Designing an antibody Fv against a helix-turn-helix domain protein

A lysine on a short strand stands out in our target site, at a distance along the chain from a helical stretch rich in lysine, arginine and asparagine. The target is a helix-turn-helix domain protein from Planctomycetota, and the binder is an antibody Fv. Every complex here is a model, and every binding outcome is a prediction drawn from such models.

The target sequence: MALQNNSNSNEKTWPARPKNFPDLMTPTEAAMFLRLDQTGHTPKSAKRTLNYWRDNGFLNATKYARRVWFLKQELEKFLHKKTES

The starting binder: VH: EVQLQESGPSLVKPSQTLSLTCSVTGDSVTSGFRSWIRKFPGNKLEYMGYITSDGSTSYHPSLKSRISITRDTSKNQYYLQLNSVTTEDTATYYCARTGYDYWGQGTSVTVSS VL: DIVLTQSPATLSVTPGDSVSLSCRASQSVSDLLHWYQQKSHESPRLLIKYTDERASGIPSRFSGSGSGTDFTLSINSVETEDFGMYFCQQSDGDPYTFGGGTKLEIK

The predicted pose of the binder on its target:
Amino acid sequence: MALQNNSNSNEKTWPARPKNFPDLMTPTEAAMFLRLDQTGHTPKSAKRTLNYWRDNGFLNATKYARRVWFLKQELEKFLHKKTES
Amino acid sequence: EVQLQESGPSLVKPSQTLSLTCSVTGDSVTSGFRSWIRKFPGNKLEYMGYITSDGSTSYHPSLKSRISITRDTSKNQYYLQLNSVTTEDTATYYCARTGYDYWGQGTSVTVSS
Amino acid sequence: DIVLTQSPATLSVTPGDSVSLSCRASQSVSDLLHWYQQKSHESPRLLIKYTDERASGIPSRFSGSGSGTDFTLSINSVETEDFGMYFCQQSDGDPYTFGGGTKLEIK
């Protein structure tokens, strides 16, 4: 359902938060895992923030099956580095 | 502000090694990926390769046997070495950062006898 | 290698016109498609990254769109400083590749 409504996910409203986050996340899932949906971001501004972190080497993405994904392990490493900084 | 500056010879003889330096100021050379890109006569751009924050490298397959990208964190520099050059390596060489929002000014290299 | 085909090769326009530049990839590059401007004797300048994200300091008359294999750079109301070469670049496949460029010139 959320995958078929990309314009709403990217520009207006967030899809429902997953009850359990998978180990291999879409950019939208990764943004919600980091709670960007709860800090005033839109889906579009959250994508921009993820790209900022990727460009500066703070966060690694995974390119797989002709899509961009984020591993839960990489997101957890990212959050750990933000702790006590 | 972040600045990148290429330096090295402008003329290299065939079969020799081309060595270029990218000096980075305003940023750590280990921040992001650090790339080398060249522009041939005729406005063709080629991505030569990069070095990552942890020191891993990725090279264009056609250059893999003769290219090396390295860095020196104490000098905040990274380097291009291209072995066994031919006249086909004549180009303007650029260093650039990941996200490609920062480029050096470019250095023109001619390979000629 | 992923081939990026840019069209047209040359686009002649009058200042104030709006234009669209095309970049077609030989296989999907997801949204990992970026646009650069290069004027004579200058280094490339990043305009758009990740298909539609304007780089810092880029005027709003520049915008990007597309996905997968078909991408467009749009310039709304071309200004005299916009003339020059435009290149697309993908960062999905190894090696990263550039398109052959579109020259935007004054009519």

Numbering runs sequentially along each chain. Binder residues are marked heavy or light, and all others belong to the target.

At the start, the light chain makes the main contacts. The strand lysine, K63, hydrogen bonds to the backbone of light S91 and D92, while light L32 rests against K63 and V68. Along the helix, light D31 forms a salt bridge with K47, and light K49 forms one with D55. Light Y50 lies against N51 and D55, hydrogen bonding to the latter, and light E53 leans on R48 and hydrogen bonds to N51. This design is the current lead until a trial beats it.

Trial 1 combines heavy G32T, light S91T and light D92E, which our calculations indicate disfavor complex formation. Heavy G32 skims D55, N56 and G57, and both light positions bond to K63 through their backbone. The variant cannot be placed reliably on the target. Larger side chains may crowd these spots, but no single change can be blamed.

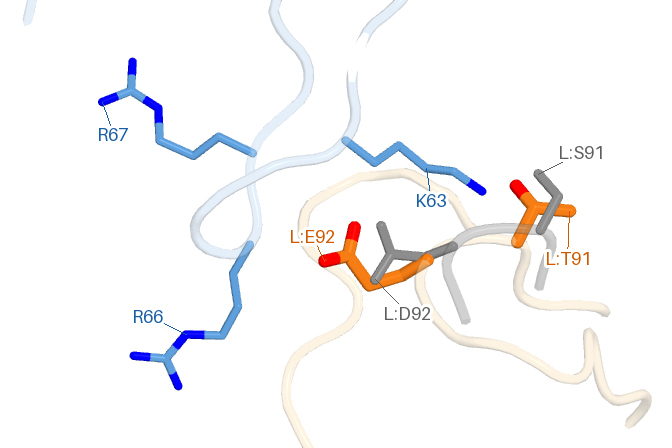
Light S91T and D92E near target K63, R66 and R67, overlaid on the earlier pose, with old side chains gray, new ones orange and target residues blue. In every panel, a dashed line is a polar contact in that particular model; a bond that most other predictions lack is treated as absent in the text.

Carrying light D52R in trial 2, the binder forms a weaker predicted interaction than the current lead. The aspartate only grazes K47, and the arginine variant has no dependable pose. A positive charge beside a basic helix plausibly causes repulsion.

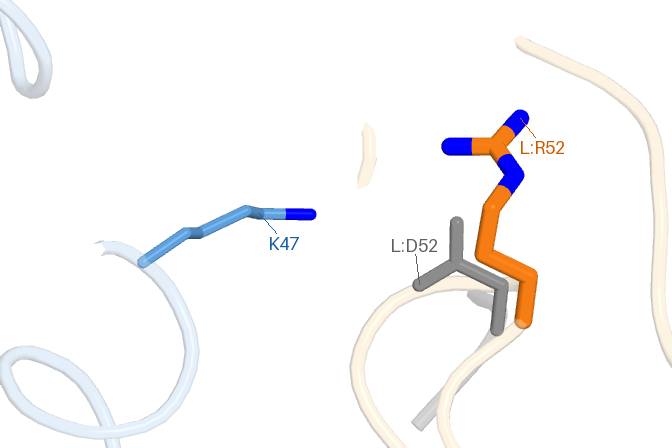
Light D52R near target K47, overlaid on the earlier pose.

My read on the prediction for light Y96W, trial 3, is a probable loss in affinity. The tyrosine sits just within reach of K63. Tryptophan is bulkier and lacks the hydroxyl, but with its placement uncertain, the contacts cannot explain the result.

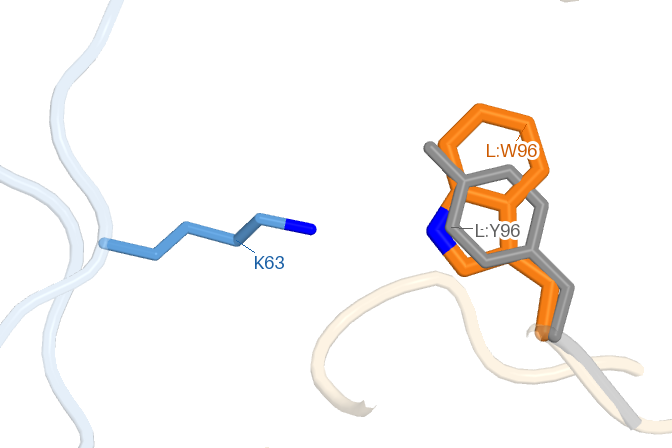
Light Y96W near target K63, overlaid on the earlier pose.

With heavy G32P and light L32F in trial 4, the binder is expected to bind less readily. Proline constrains the loop near N56, while phenylalanine replaces the leucine against K63 and V68. No clear binding geometry emerges, and either change could be responsible.

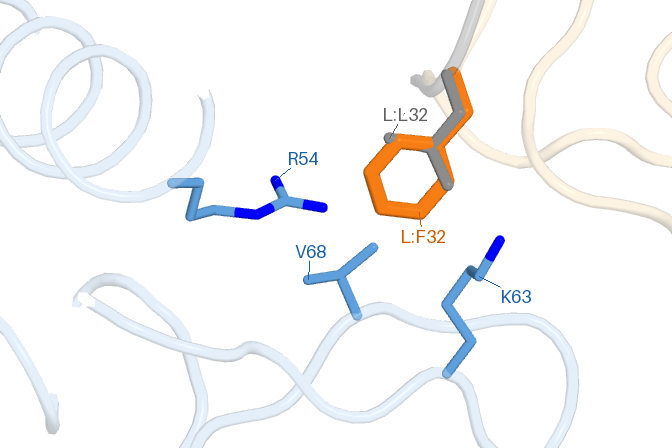
Light L32F near target R54, K63 and V68, overlaid on the earlier pose.

For trial 5, our calculations indicate that light D31Q disfavors the complex. Glutamine can hydrogen bond but lacks the charge that pairs aspartate with K47, which may be why the model settles on no firm pose.

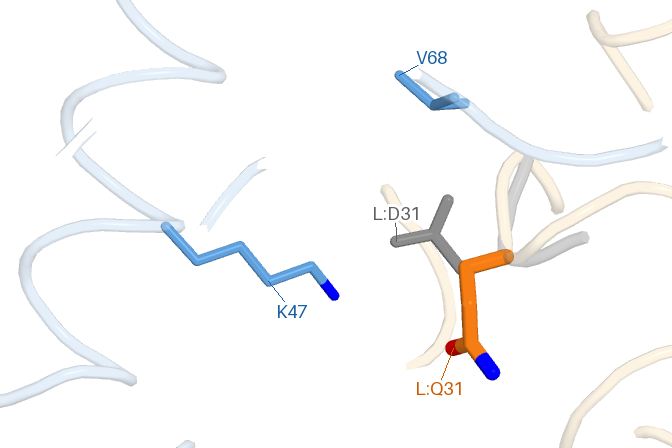
Light D31Q near target K47 and V68, overlaid on the earlier pose.

Carrying light D52M, the trial 6 binder has a weaker modelled interaction than the current lead, and its position is unresolved. Methionine is neutral, so repulsion cannot account for both results here. The aspartate's negative charge probably helps, despite its marginal contact with K47.

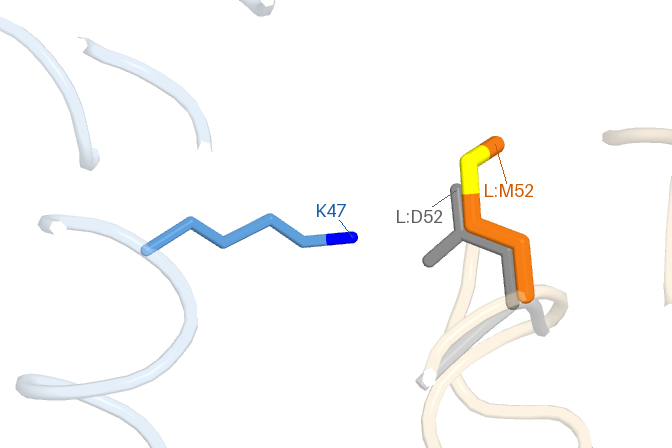
Light D52M near target K47, overlaid on the earlier pose.

Trial 7 is light D31G, and I read it as a likely drop in predicted affinity. Glycine leaves nothing to pair with K47, and the docking is doubtful. Like glutamine, it removes a negative charge.

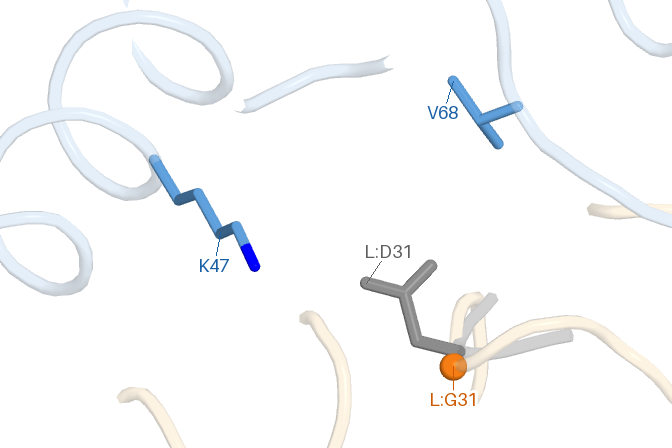
Light D31G near target K47 and V68.

Given heavy G32A, heavy G99I and light Y50Q in trial 8, the binder is predicted to engage less readily. Both glycines lie at the fringe of D55, whereas light Y50 offers the helix both a ring and a hydrogen bond. Losing that ring is a reasonable suspect, though three changes and no trustworthy pose leave the cause open.

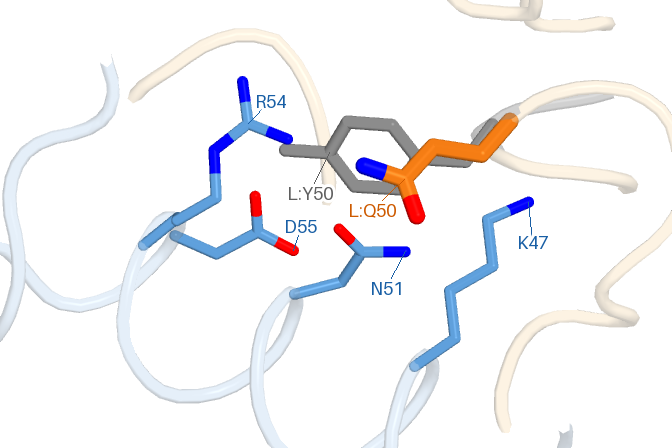
Light Y50Q near target K47, N51, R54 and D55, overlaid on the earlier pose.

In trial 9, light E53A works against complex formation in our calculations. Alanine is too short to lie along R48 as glutamate does, and its side chain cannot hydrogen bond to N51. Those losses may explain the poorly defined complex.

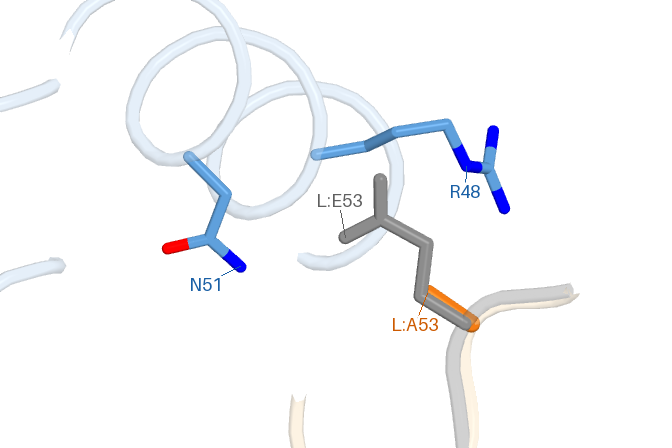
Light E53A near target R48 and N51, overlaid on the earlier pose.

With light D31Y, trial 10, the predicted interaction is weaker than the current lead's. The salt bridge to K47 gives way to an uncertain arrangement. Polar, tiny and aromatic replacements have now fared alike, which points to charge more than size.

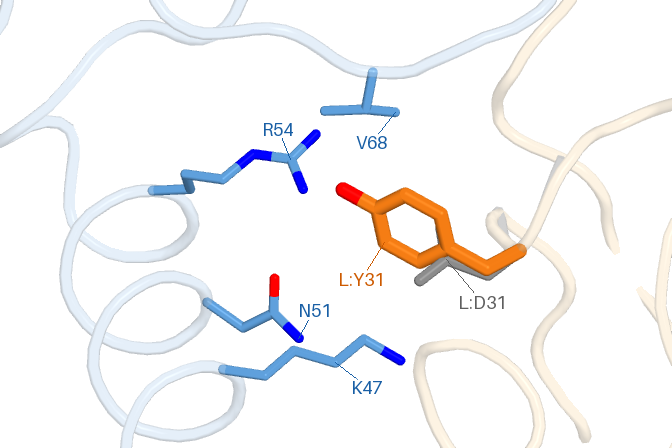
Light D31Y near target K47, N51, R54 and V68, overlaid on the earlier pose.

My reading of heavy R97I, trial 11, is probably lower affinity in the model. Arginine just brushes N56, and the isoleucine variant finds no convincing pose. So faint a contact explains little, although arginine might also support its own loop.

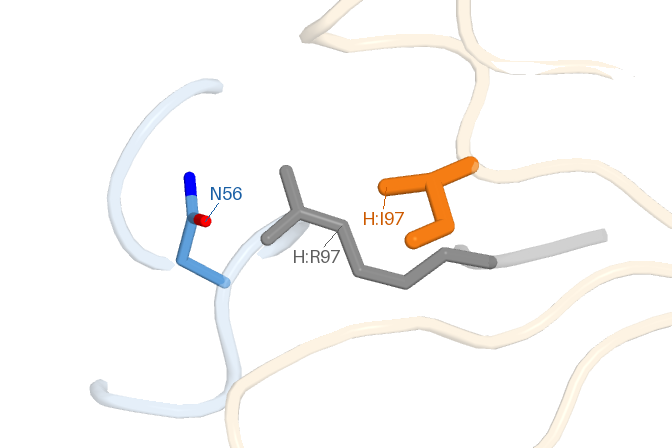
Heavy R97I near target N56.

With light L32Y and light D92G in trial 12, the binder is predicted to bind more readily, and this becomes the current lead. The tyrosine keeps the contact with V68 and lies against K47 in place of K63. The glycine gives up the backbone bond to K63, only skirting it and V68. Elsewhere, heavy Y50 now hydrogen bonds to K63, light D94 packs against it, and heavy G32 bonds to N56 backbone to backbone. The pair seems to let the heavy chain engage, though neither change is tested alone.

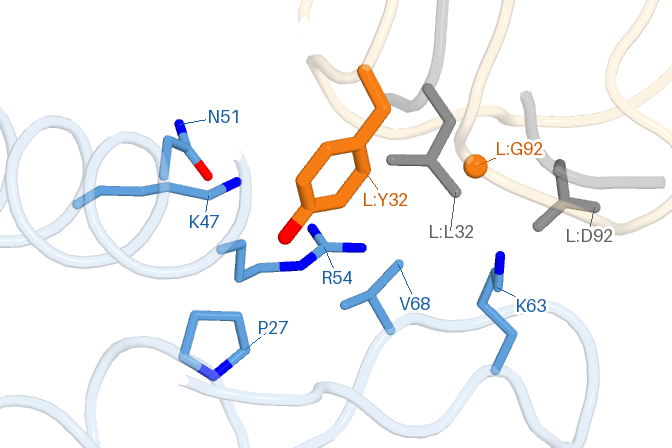
Light L32Y and D92G among target P27, K47, N51, R54, K63 and V68.

Trial 13 brings heavy S31F, light S28L and light G92P, which our calculations indicate strongly disfavor the complex. The serines lightly touch N56 and R66 respectively, and the glycine borders K63 and V68. The variant has no credible pose. Proline may stiffen a loop that needs freedom, but the added hydrophobic bulk could also be responsible.

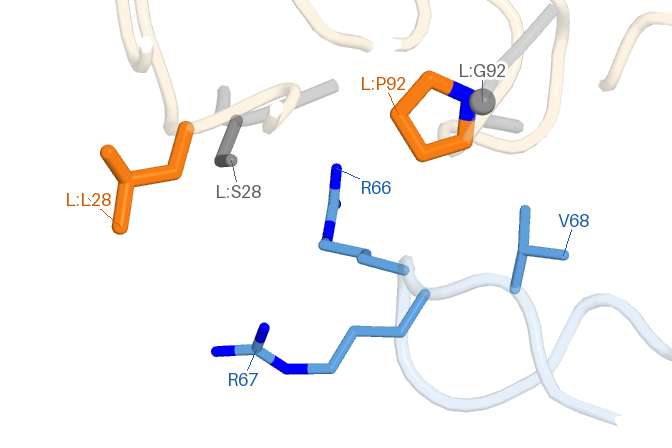
Light G92P and S28L near target R66, R67 and V68.

Carrying light G93D in trial 14, the binder forms a stronger predicted interaction and takes over as the current lead. Glycine is marginally in contact with K63, and aspartate grazes both K63 and R66. No salt bridge appears, so general attraction to these basic residues is the likely explanation.

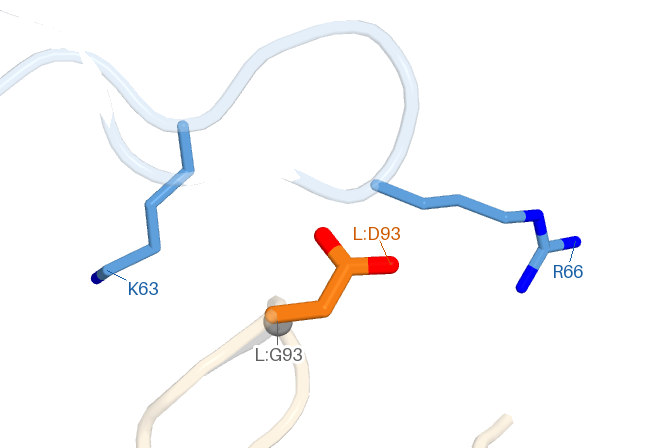
Light G93D near target K63 and R66.

I read heavy T98Q, trial 15, as a probable gain in predicted affinity, and it is carried forward. Threonine scarcely reaches D55, whereas glutamine hydrogen bonds to it. The longer side chain plausibly brings its amide within range of the carboxylate.

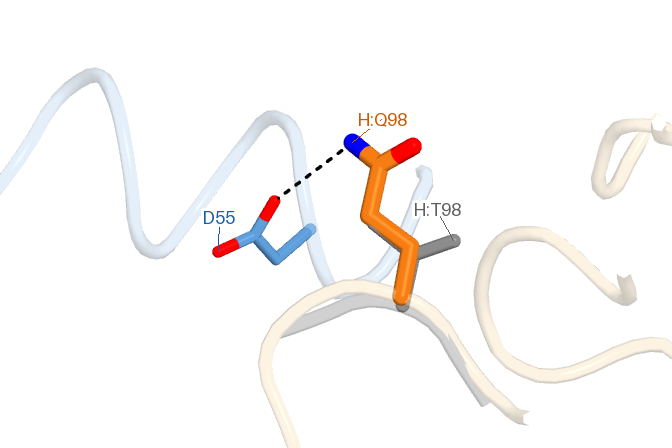
Heavy T98Q near target D55.

With heavy G99R, light Q27W and light S30D in trial 16, the binder is expected to bind more readily, and all three join the current lead. Arginine packs against D55, which glycine hardly meets, putting positive charge beside an acid. Tryptophan replaces glutamine against R66, offering a broad aromatic face. Light D30 loses serine's faint touch on K47 and makes no lasting contact, while heavy Q98 loses its bond to D55. The gain belongs to the set as a whole.

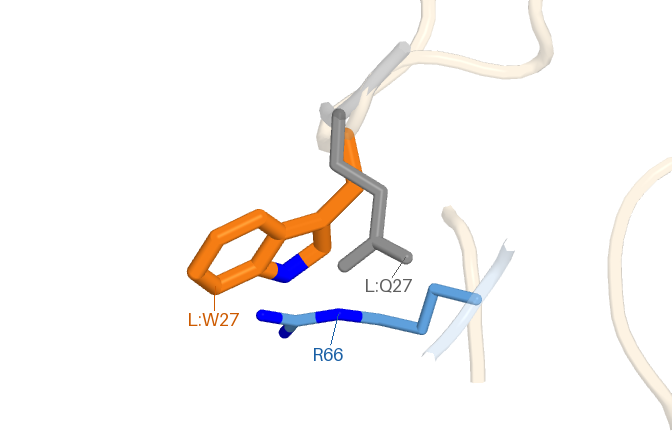
Light Q27W against target R66.

For trial 17, our calculations indicate that light D31E is about neutral toward complex formation, so the current lead stays. Glutamate trades the K47 salt bridge for a hydrogen bond to N51, and light Y32 loses its packing on K47. Negative charge here may matter more than the exact partner, although the uncharged replacements were tried in an earlier design.

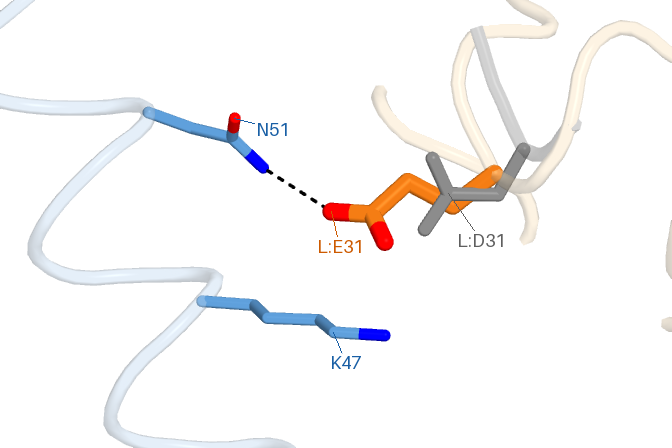
Light D31E near target K47 and N51.

The best design comes from trial 16, with predicted binding far better than the start and a confidently modelled interface. It carries heavy T98Q and G99R, and light Q27W, S30D, L32Y, D92G and G93D.

The final binder: VH: EVQLQESGPSLVKPSQTLSLTCSVTGDSVTSGFRSWIRKFPGNKLEYMGYITSDGSTSYHPSLKSRISITRDTSKNQYYLQLNSVTTEDTATYYCARQRYDYWGQGTSVTVSS VL: DIVLTQSPATLSVTPGDSVSLSCRASWSVDDYLHWYQQKSHESPRLLIKYTDERASGIPSRFSGSGSGTDFTLSINSVETEDFGMYFCQQSGDDPYTFGGGTKLEIK

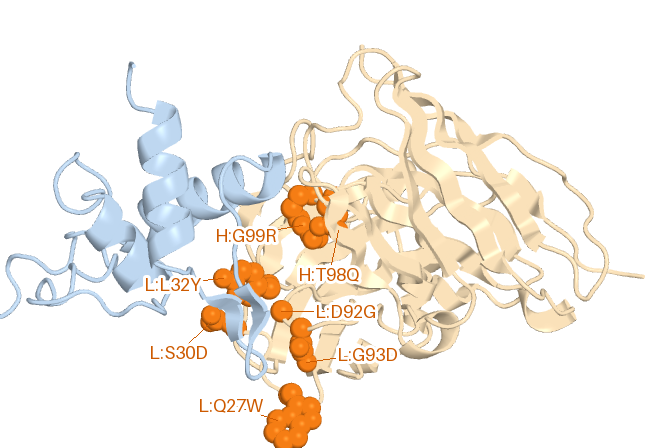
The final complex, with the target pale blue, the binder pale orange and side chains that differ from the start as orange spheres.

The predictions favor acids facing the target's basic helix. In the final model, light D31 pairs with K47, light D52 with K44 and R48, and light E53 with R48. They also favor polar partners around K63, which forms a salt bridge with light D94 and hydrogen bonds with heavy Y50 and light Y96. Aromatic rings supply packing: light Y32 on K47 and V68, light Y50 on N51 and D55, and light W27 on R66, which light D93 also contacts. Around the end of the helix, heavy R99 meets D55, heavy R97 and Y100 hydrogen bond to N56, and heavy D54 bonds to N60.

The predictions argue against removing negative charge at light 31, 52 or 53, and against tryptophan at light 96 or isoleucine at heavy 97, even where the starting contact looks minor. More tentatively, since these changes came in combinations, they favor keeping glycine at heavy 32 and light 92, and tyrosine at light 50.